# Side-chain replacements in a minibinder against RsfS

The target was the ribosomal silencing factor RsfS from Eubacteriales.

Target sequence: MLTDSKKLAMEIAKIIDDKKGQDICVLNIEHISSFADYFIIASGTSTRQVKAIADEIEDKLIEKGIFPDHKEGYDTGTWILLDYLSVVVHVFVEEERHFYNLERVWKDAINENIDKA

Starting binder sequence: NFLRDELLKAGLSPYKVRGIMILFQVEMSDAKKALSEGKLTPEEFAEFTDDLLEMVEVIIENPKNQ

In silico complex, binder last:
């Protein structure tokens, strides 16, 4: 059993990367949430790949005796959520990630100010 | 809590709503910090807030695609 949520989050991120997941974000949310320490967001190019990414995460973590507390969205594969309590994983098919693209709008605003400073 | 209530009314599960709310809080926290540091003007902050709400409205109107 992993005793460090950061190690679990980085392991999950590597699994996603190995399965060719795209736009992988690992967010430390300890200062915002009392329920979770890390938030992982990633994309797949198809519902088949999104399901494959979720399957690989589960398969690798089951080998370590780690099971999700909650799983949803698998049947459709457009937005799969895997809740490992301290780490929560969201995998989207690319065309459904438009809400989570808010980071892009925000980064463009910040980058422009930093460049001018 | 208006935003959370609207997302729940749209038919999203409590787990997915919580995920959206956490991301919203992360983005707002980063924006407030940038505003306080002078890296973001009040006008740019308002524009960001409007864009964020518009994107949430899209999700509320099309929950099956989320």
């Amino acid at each position: 059993m992993l005793t460090d949520s950061k190690k679990l989050a980085m392991e999950i991120a590597k699994i996603i990367d190995d399965k060719k997941g795209q736009d992988i974000c690992v967010l430390n949310i300890e200062h915002i949430s009392s329920f979770a320490d890390y938030f992982i967001i990633a994309s797949g190019t198809s519902t088949r790949q999104v399901k494959a990414i979720a399957d690989e995460i589960e398969d690798k973590l089951i080998e370590k005796g780690i099971f999700p507390d909650h799983k949803e969205g698998y049947d459709t594969g457009t937005w799969i959520l895997l809740d490992y309590l301290s780490v929560v994983v969201h995998v989207f098919v690319e065309e459904e990630r438009h809400f989570y693209n808010l980071e892009r709008v925000w980064k463009d605003a910040i980058n422009e100010n930093i460049d001018k400073a | 809590n208006f935003l959370r209530d609207e997302l729940l009314k749209a038919g999203l599960s409590p787990y997915k709503v919580r995920g959206i709310m956490i991301l919203f809080q992360v983005e707002m926290s980063d924006a407030k910090k940038a505003l306080s540091e002078g890296k973001l003007t009040p006008e740019e902050f308002a524009e960001f807030t409007d864009d964020l709400l518009e994107m949430v409205e899209v999700i509320i109107e099309n929950p099956k695609n989320q």

All structures and effects on binding described here were computed by a predictive model, and none was measured in a laboratory.

## Round 1: K16M

Binder K16, in helix 2, lay against target E72 and W79 and hydrogen-bonded to the W79 backbone. Its replacement with methionine was predicted to be damaging, and the starting design remained the current lead. The variant could not be placed reliably on the target. Methionine lacks lysine's charged amino group, which probably suited the nearby acid and backbone.

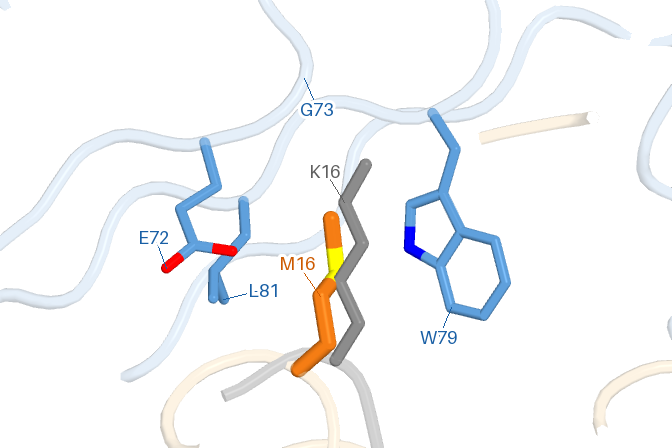
K16M beside target E72, G73, W79 and L81, with the old side chain gray, the new one orange and target residues blue. Here and below, any dashes link polar atoms that lie close in one sampled model; only those that persist from model to model count as bonds in the text.

## Round 2: G19S, K39I, E44Q and N62H

Binder G19 in helix 2 grazed target F39 and H90, and E44 in helix 3 grazed target N113. Binder K39, in a loop, and N62, in helix 3, had no stable partners. Together, the replacements ranked higher and became the current lead.

S19 packed against target F39 and hydrogen-bonded to H90, while H62 met target E96 and F99, hydrogen-bonding to the acid. Binder I39 and Q44 added no contacts. Elsewhere, binder K16 gained a salt bridge to target E72, V58 reached target F99, I20 shifted from target F99 to Y100, and L23 left target F99. S19 and H62 were plausible contributors, although neither was introduced alone.

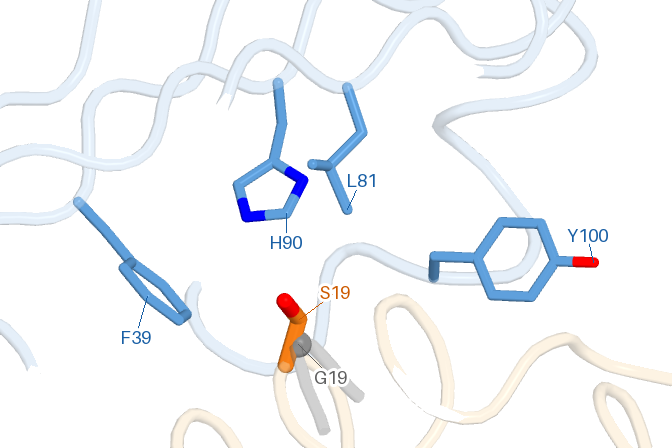
G19S with target F39, L81, H90 and Y100.

## Round 3: A31G

In helix 2, binder A31 rested against target W106. Glycine was expected to enhance affinity and was carried forward. G31 only brushed the tryptophan, and binder L40 also lost its packing there, so the contacts did not explain the gain.

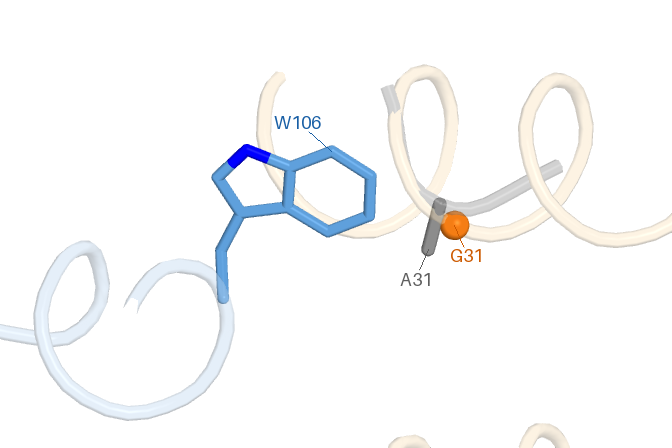
A31G beside target W106.

## Round 4: L40Q

The binder's loop residue L40 made glancing contact with target A109 and N113. With glutamine there, the design ranked far lower than the current lead and was set aside. No dependable binding arrangement emerged. A polar amide may have disturbed hydrophobic packing around the loop, despite the leucine's slight contact with the target.

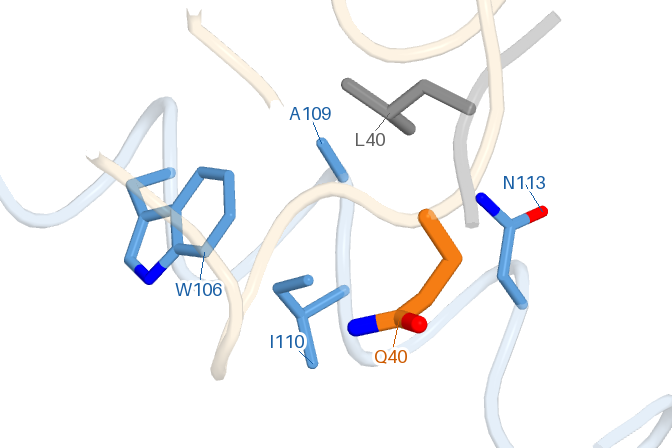
L40Q laid onto the earlier design's pose, with target W106, A109, I110 and N113.

## Round 5: P63K

Binder P63, late in helix 3, had no persistent contact with the target. Lysine was predicted to be advantageous and entered the current lead. K63 only skimmed target Y100, while packing was lost between binder L23 and target I41 and between binder H62 and target Y100. The benefit may therefore have come from relieving the helix of a proline, which cannot donate a backbone hydrogen bond.

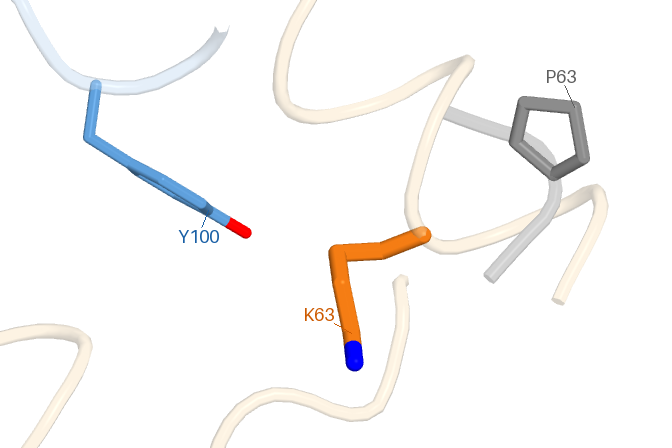
P63K near target Y100, with the old binder laid onto the new pose.

## Round 6: M55F

M55 in binder helix 3 sat against target L102 and V105. Phenylalanine was predicted to be tolerated but offered no advantage and was not kept. The ring added target F99, Y100 and N101 to those partners, and binder H62 regained target Y100. However, binder V58 and I59 lost target F99, suggesting that the larger residue mostly redistributed the packing.

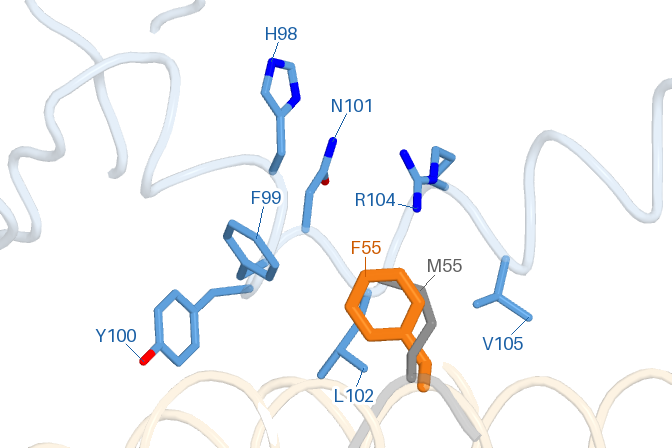
M55F among target H98, F99, Y100, N101, L102, R104 and V105.

## Round 7: L23F

Binder L23, in helix 2, contacted target F39. Replacement with phenylalanine was expected to reduce affinity, so leucine stayed. F23 reached target I41, H90 and L102 as well as F39, but binder K16 lost its salt bridge to target E72 and binder V26 separated from target L27. Accommodating the ring probably cost more along the helix than it gained locally.

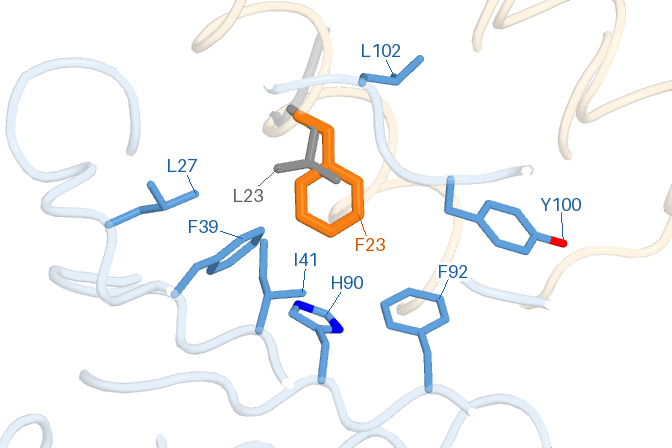
L23F among target L27, F39, I41, H90, F92, Y100 and L102.

## Round 8: I22G

I22 in binder helix 2 covered target I29 and F39. The glycine variant ranked lower and was dropped. G22 retained only a faint contact with target F39. New packing elsewhere, including binder L12 against target W79, apparently did not compensate for uncovering this hydrophobic patch, and glycine may also have loosened the helix.

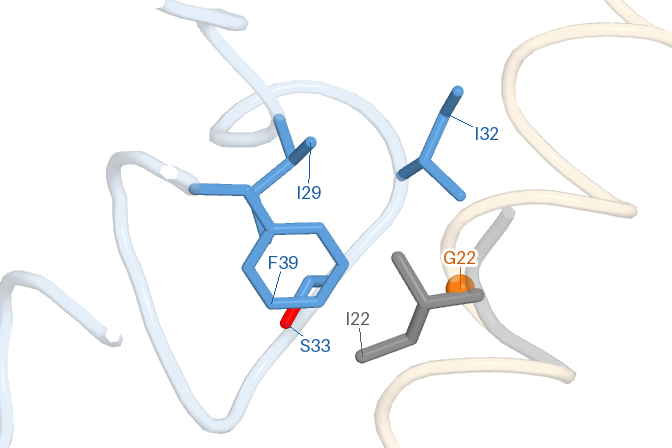
I22G with target I29, I32, S33 and F39.

## Round 9: Q25H

Binder Q25, in helix 2, leaned on target I32. Histidine ranked about level with it, leaving the current lead unchanged. H25 met the same isoleucine, whose nonpolar side chain presumably had little preference between an amide and an imidazole.

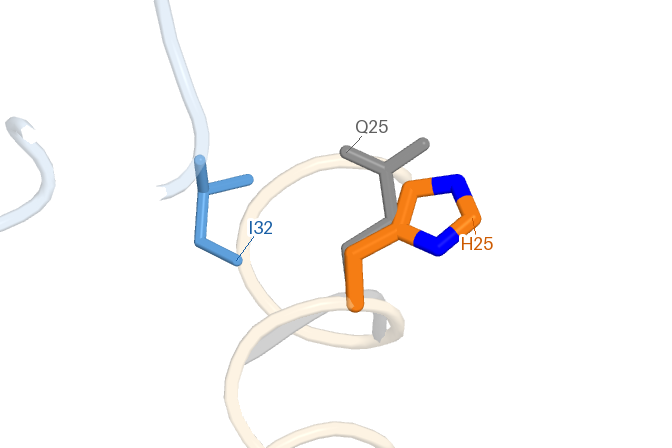
Q25H beside target I32.

## Round 10: F24V

F24 in binder helix 2 had only marginal contact with target L102. Valine was expected to leave affinity essentially unchanged and was not adopted. Its contact with that leucine was equally marginal, suggesting that the aromatic ring contributed little to the interface.

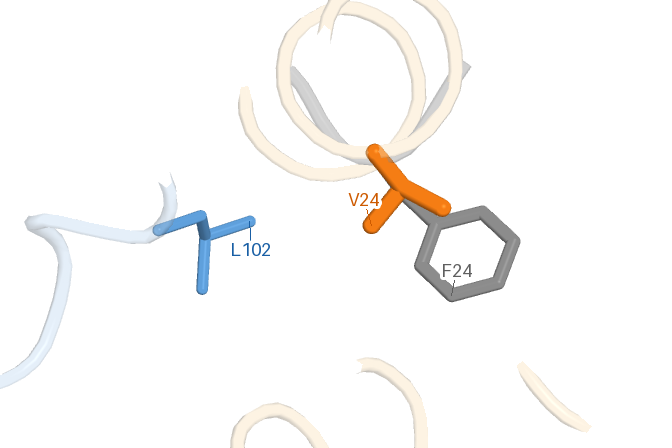
F24V near target L102.

## Round 11: D30V

Binder D30, in helix 2, lay alongside target W106. Valine was predicted to be tolerated, without displacing the current lead. V30 kept the contact, and binder L40 returned to the same tryptophan. The negative charge thus appeared dispensable, although a hydrophobic substitute brought no clear benefit.

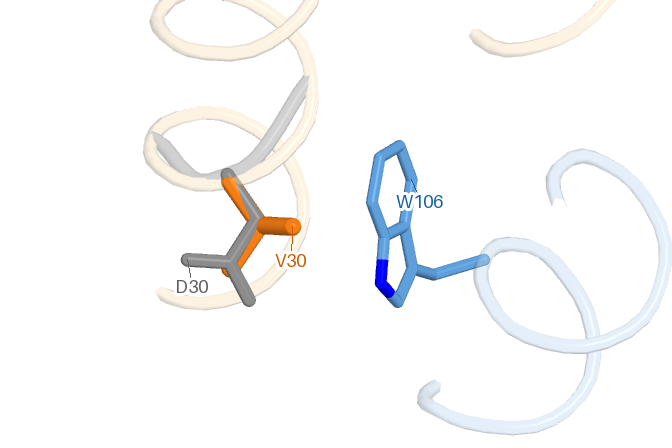
D30V beside target W106.

## Round 12: H62S

In helix 3, binder H62 hydrogen-bonded to target E96 and packed against both E96 and F99. Serine was predicted to be severely damaging, and histidine was retained. S62 made no lasting target contact, probably because it was too short. A new salt bridge from binder K63 to target E96 and packing of binder V56 against target L102 did not make up the loss.

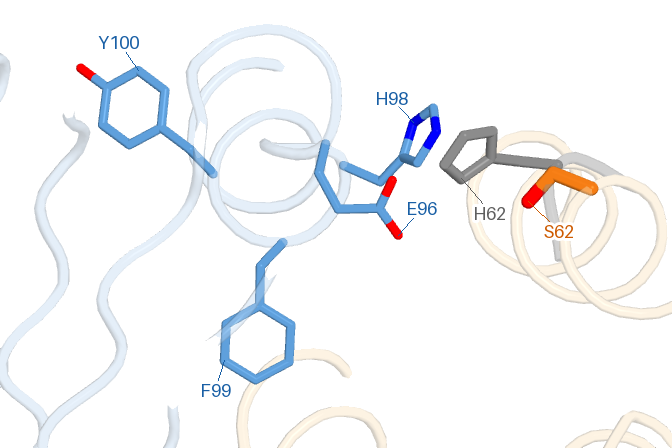
H62S with target E96, H98, F99 and Y100.

## Round 13: K16Q, E27F, Q44K and K63P

In helix 2, binder K16 engaged target E72, W79 and L81, with its salt bridge and backbone hydrogen bond, while E27 lay against target L102 and E103. In helix 3, binder Q44 hydrogen-bonded to target N113 and K63 grazed target Y100. The combined replacements ranked far lower and were discarded.

The modelled complex was too uncertain to assign contacts. Removing K16 and restoring P63 were both plausible causes, given rounds 1 and 5, but the individual effects could not be separated.

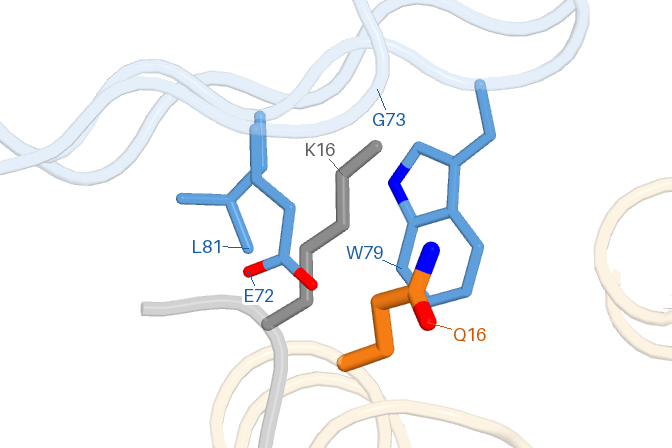
K16Q with target E72, G73, W79 and L81.

## Round 14: Y15H

Binder Y15, early in helix 2, rested on target H70. The histidine variant ranked about the same as the current lead, which kept its tyrosine. H15 preserved the contact, so a smaller aromatic ring seemed sufficient.

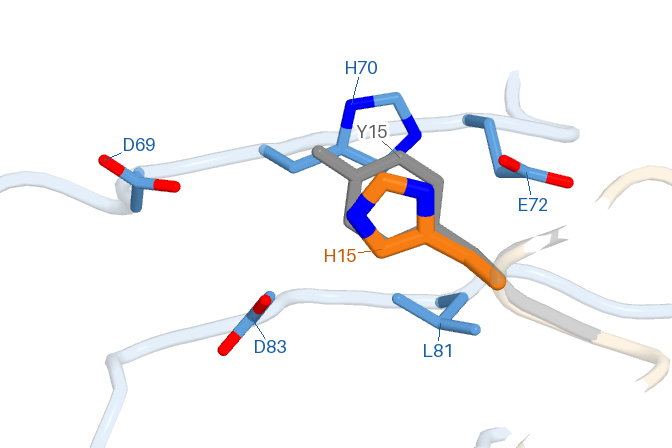
Y15H with target D69, H70, E72, L81 and D83.

## Round 15: S13D, F24L, L52D and Q66I

The binder's loop residue S13 hydrogen-bonded to target E72, and L52 in helix 3 packed against target L102 and V105. Binder F24 in helix 2 and the terminal Q66 brushed target L102 and E96, respectively. This set was expected to reduce affinity sharply and was not kept.

D13 placed a negative charge beside target E72, which lost its salt bridge to binder K16. D52 had no stable target partner, and binder A34 left target W106. L24 packed against target L102, while I66 remained peripheral. Charge repulsion and lost hydrophobic packing made the aspartates the likeliest causes, though neither was tested alone.

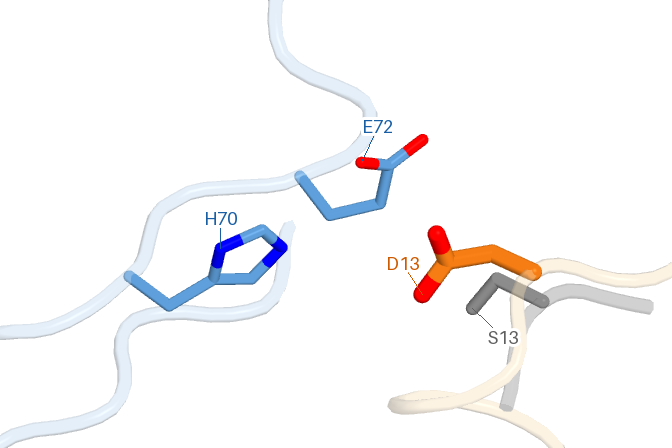
S13D beside target H70 and E72.

## Round 16: L52F

Binder L52, the helix 3 partner of target L102 and V105, was next replaced with phenylalanine. The change was predicted to be highly damaging, and the current lead stood. F52 held target L102 but lost V105. Binder V26 and A34 also lost target L27 and W106, respectively, although binder L23 and E27 gained contacts. Hydrophobicity alone seemed insufficient, as the bulky ring probably altered how the helices sat on the target.

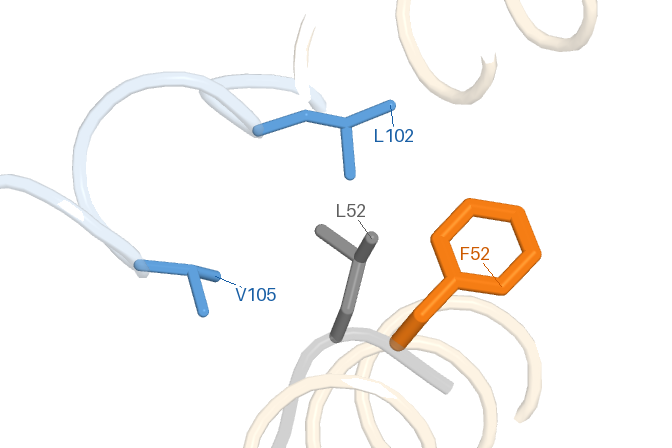
L52F with target L102 and V105.

## Round 17: Q25A

Binder Q25, lying against target I32 from helix 2, was shortened to alanine. This design ranked higher and became the current lead. A25 still met target I32. Binder E27 gained a hydrogen bond to target W106, binder L40 packed against that ring again, and binder M55 reached target R104, while Q44 lost its hydrogen bond to target N113. Compared with glutamine or histidine, a small, helix-favoring residue may have let the binder settle more comfortably.

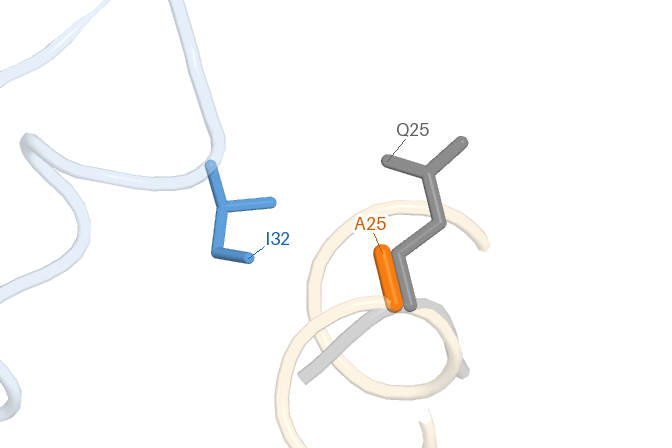
Q25A beside target I32.

## Round 18: E27N

E27 in binder helix 2 hydrogen-bonded to target W106 and contacted target L102 and E103, close to the latter's like charge. Asparagine was expected to reduce affinity and was not adopted. N27 retained only target L102. Glutamate's reach and hydrogen bond apparently outweighed any repulsion.

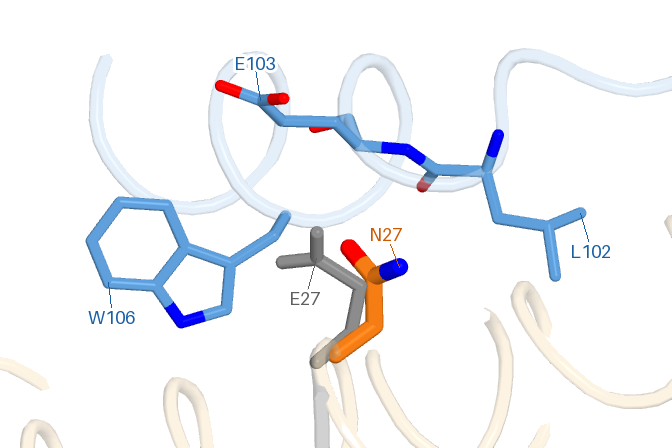
E27N with target L102, E103 and W106.

## Round 19: R18Y, F24V, I39M and F48L

In helix 2, binder R18 formed a salt bridge with target D83, and F24 grazed target L102. The binder's loop residue I39 had no regular partner, while F48 in helix 3 lay against target V105 and W106. The combination ranked lower, leaving the current lead in place.

Y18 traded the salt bridge for a hydrogen bond to target S33. M39 reached target I110 and I114 and made a backbone hydrogen bond to target N113, L48 added target A109, and V24 stayed marginal. Binder Y15 gained target L81 and D83, whereas M55 lost target R104. Losing the salt bridge may have outweighed the added packing, but only F24V had been tried alone, with little effect on an earlier lead.

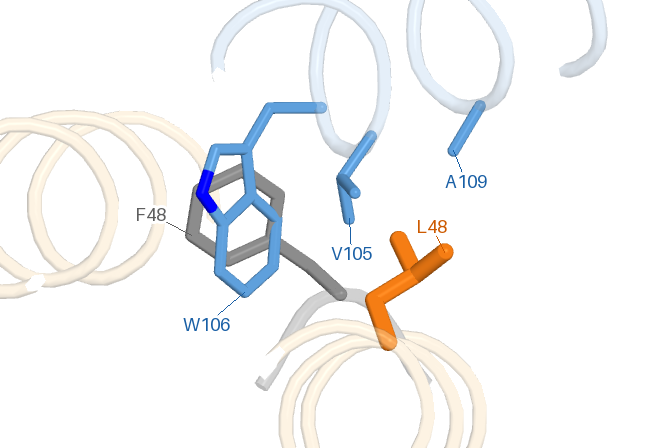
F48L with target V105, W106 and A109.

## The final design and what the predictions favored

The best design came from round 17 and ranked far higher than the start, with a confidently predicted interface. It carried G19S, Q25A, A31G, K39I, E44Q, N62H and P63K.

Final binder sequence: NFLRDELLKAGLSPYKVRSIMILFAVEMSDGKKALSEGILTPEQFAEFTDDLLEMVEVIIEHKKNQ

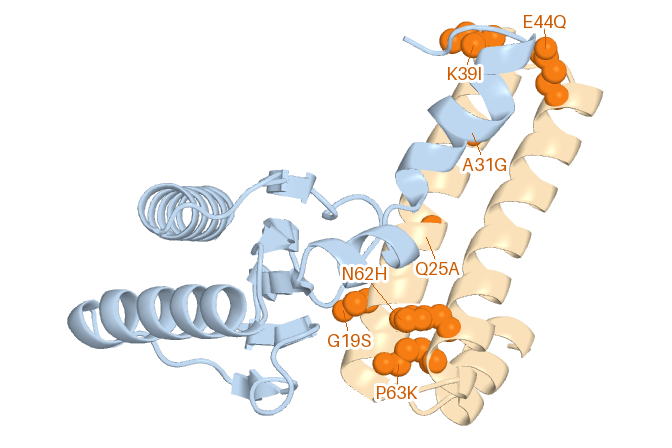
The final complex, with the target pale blue, the binder pale orange and side chains that differ from the start as orange spheres.

The predictions favored hydrophobic side chains of moderate size at the center of the interface. Binder I22, L23 and V26 covered the target patch of L27, I29, I32 and F39, while binder L52, M55, V58 and I59 lined target F99, Y100, L102 and V105. Binder A34, L40 and F48 gathered around target W106.

Around this core, they favored polar residues able to reach specific partners: lysine at binder position 16 for target E72 and the W79 backbone, glutamate at 27 for target W106, and histidine at 62 for target E96 and F99. Binder S13, R18 and S19 were supported only by combined replacements. Small residues were preferred at binder positions 25 and 31, and lysine over proline at 63, while positions 15, 24, 30 and 55 tolerated the single replacements tried.

The predictions argued against phenylalanine at binder positions 23 and 52, shortening I22, E27 or H62, neutralizing K16, and making L40 polar. Less certainly, they disfavored aspartate at 13 or 52. Extra contacts at one position did not reliably improve predicted binding, especially when established interactions were lost elsewhere.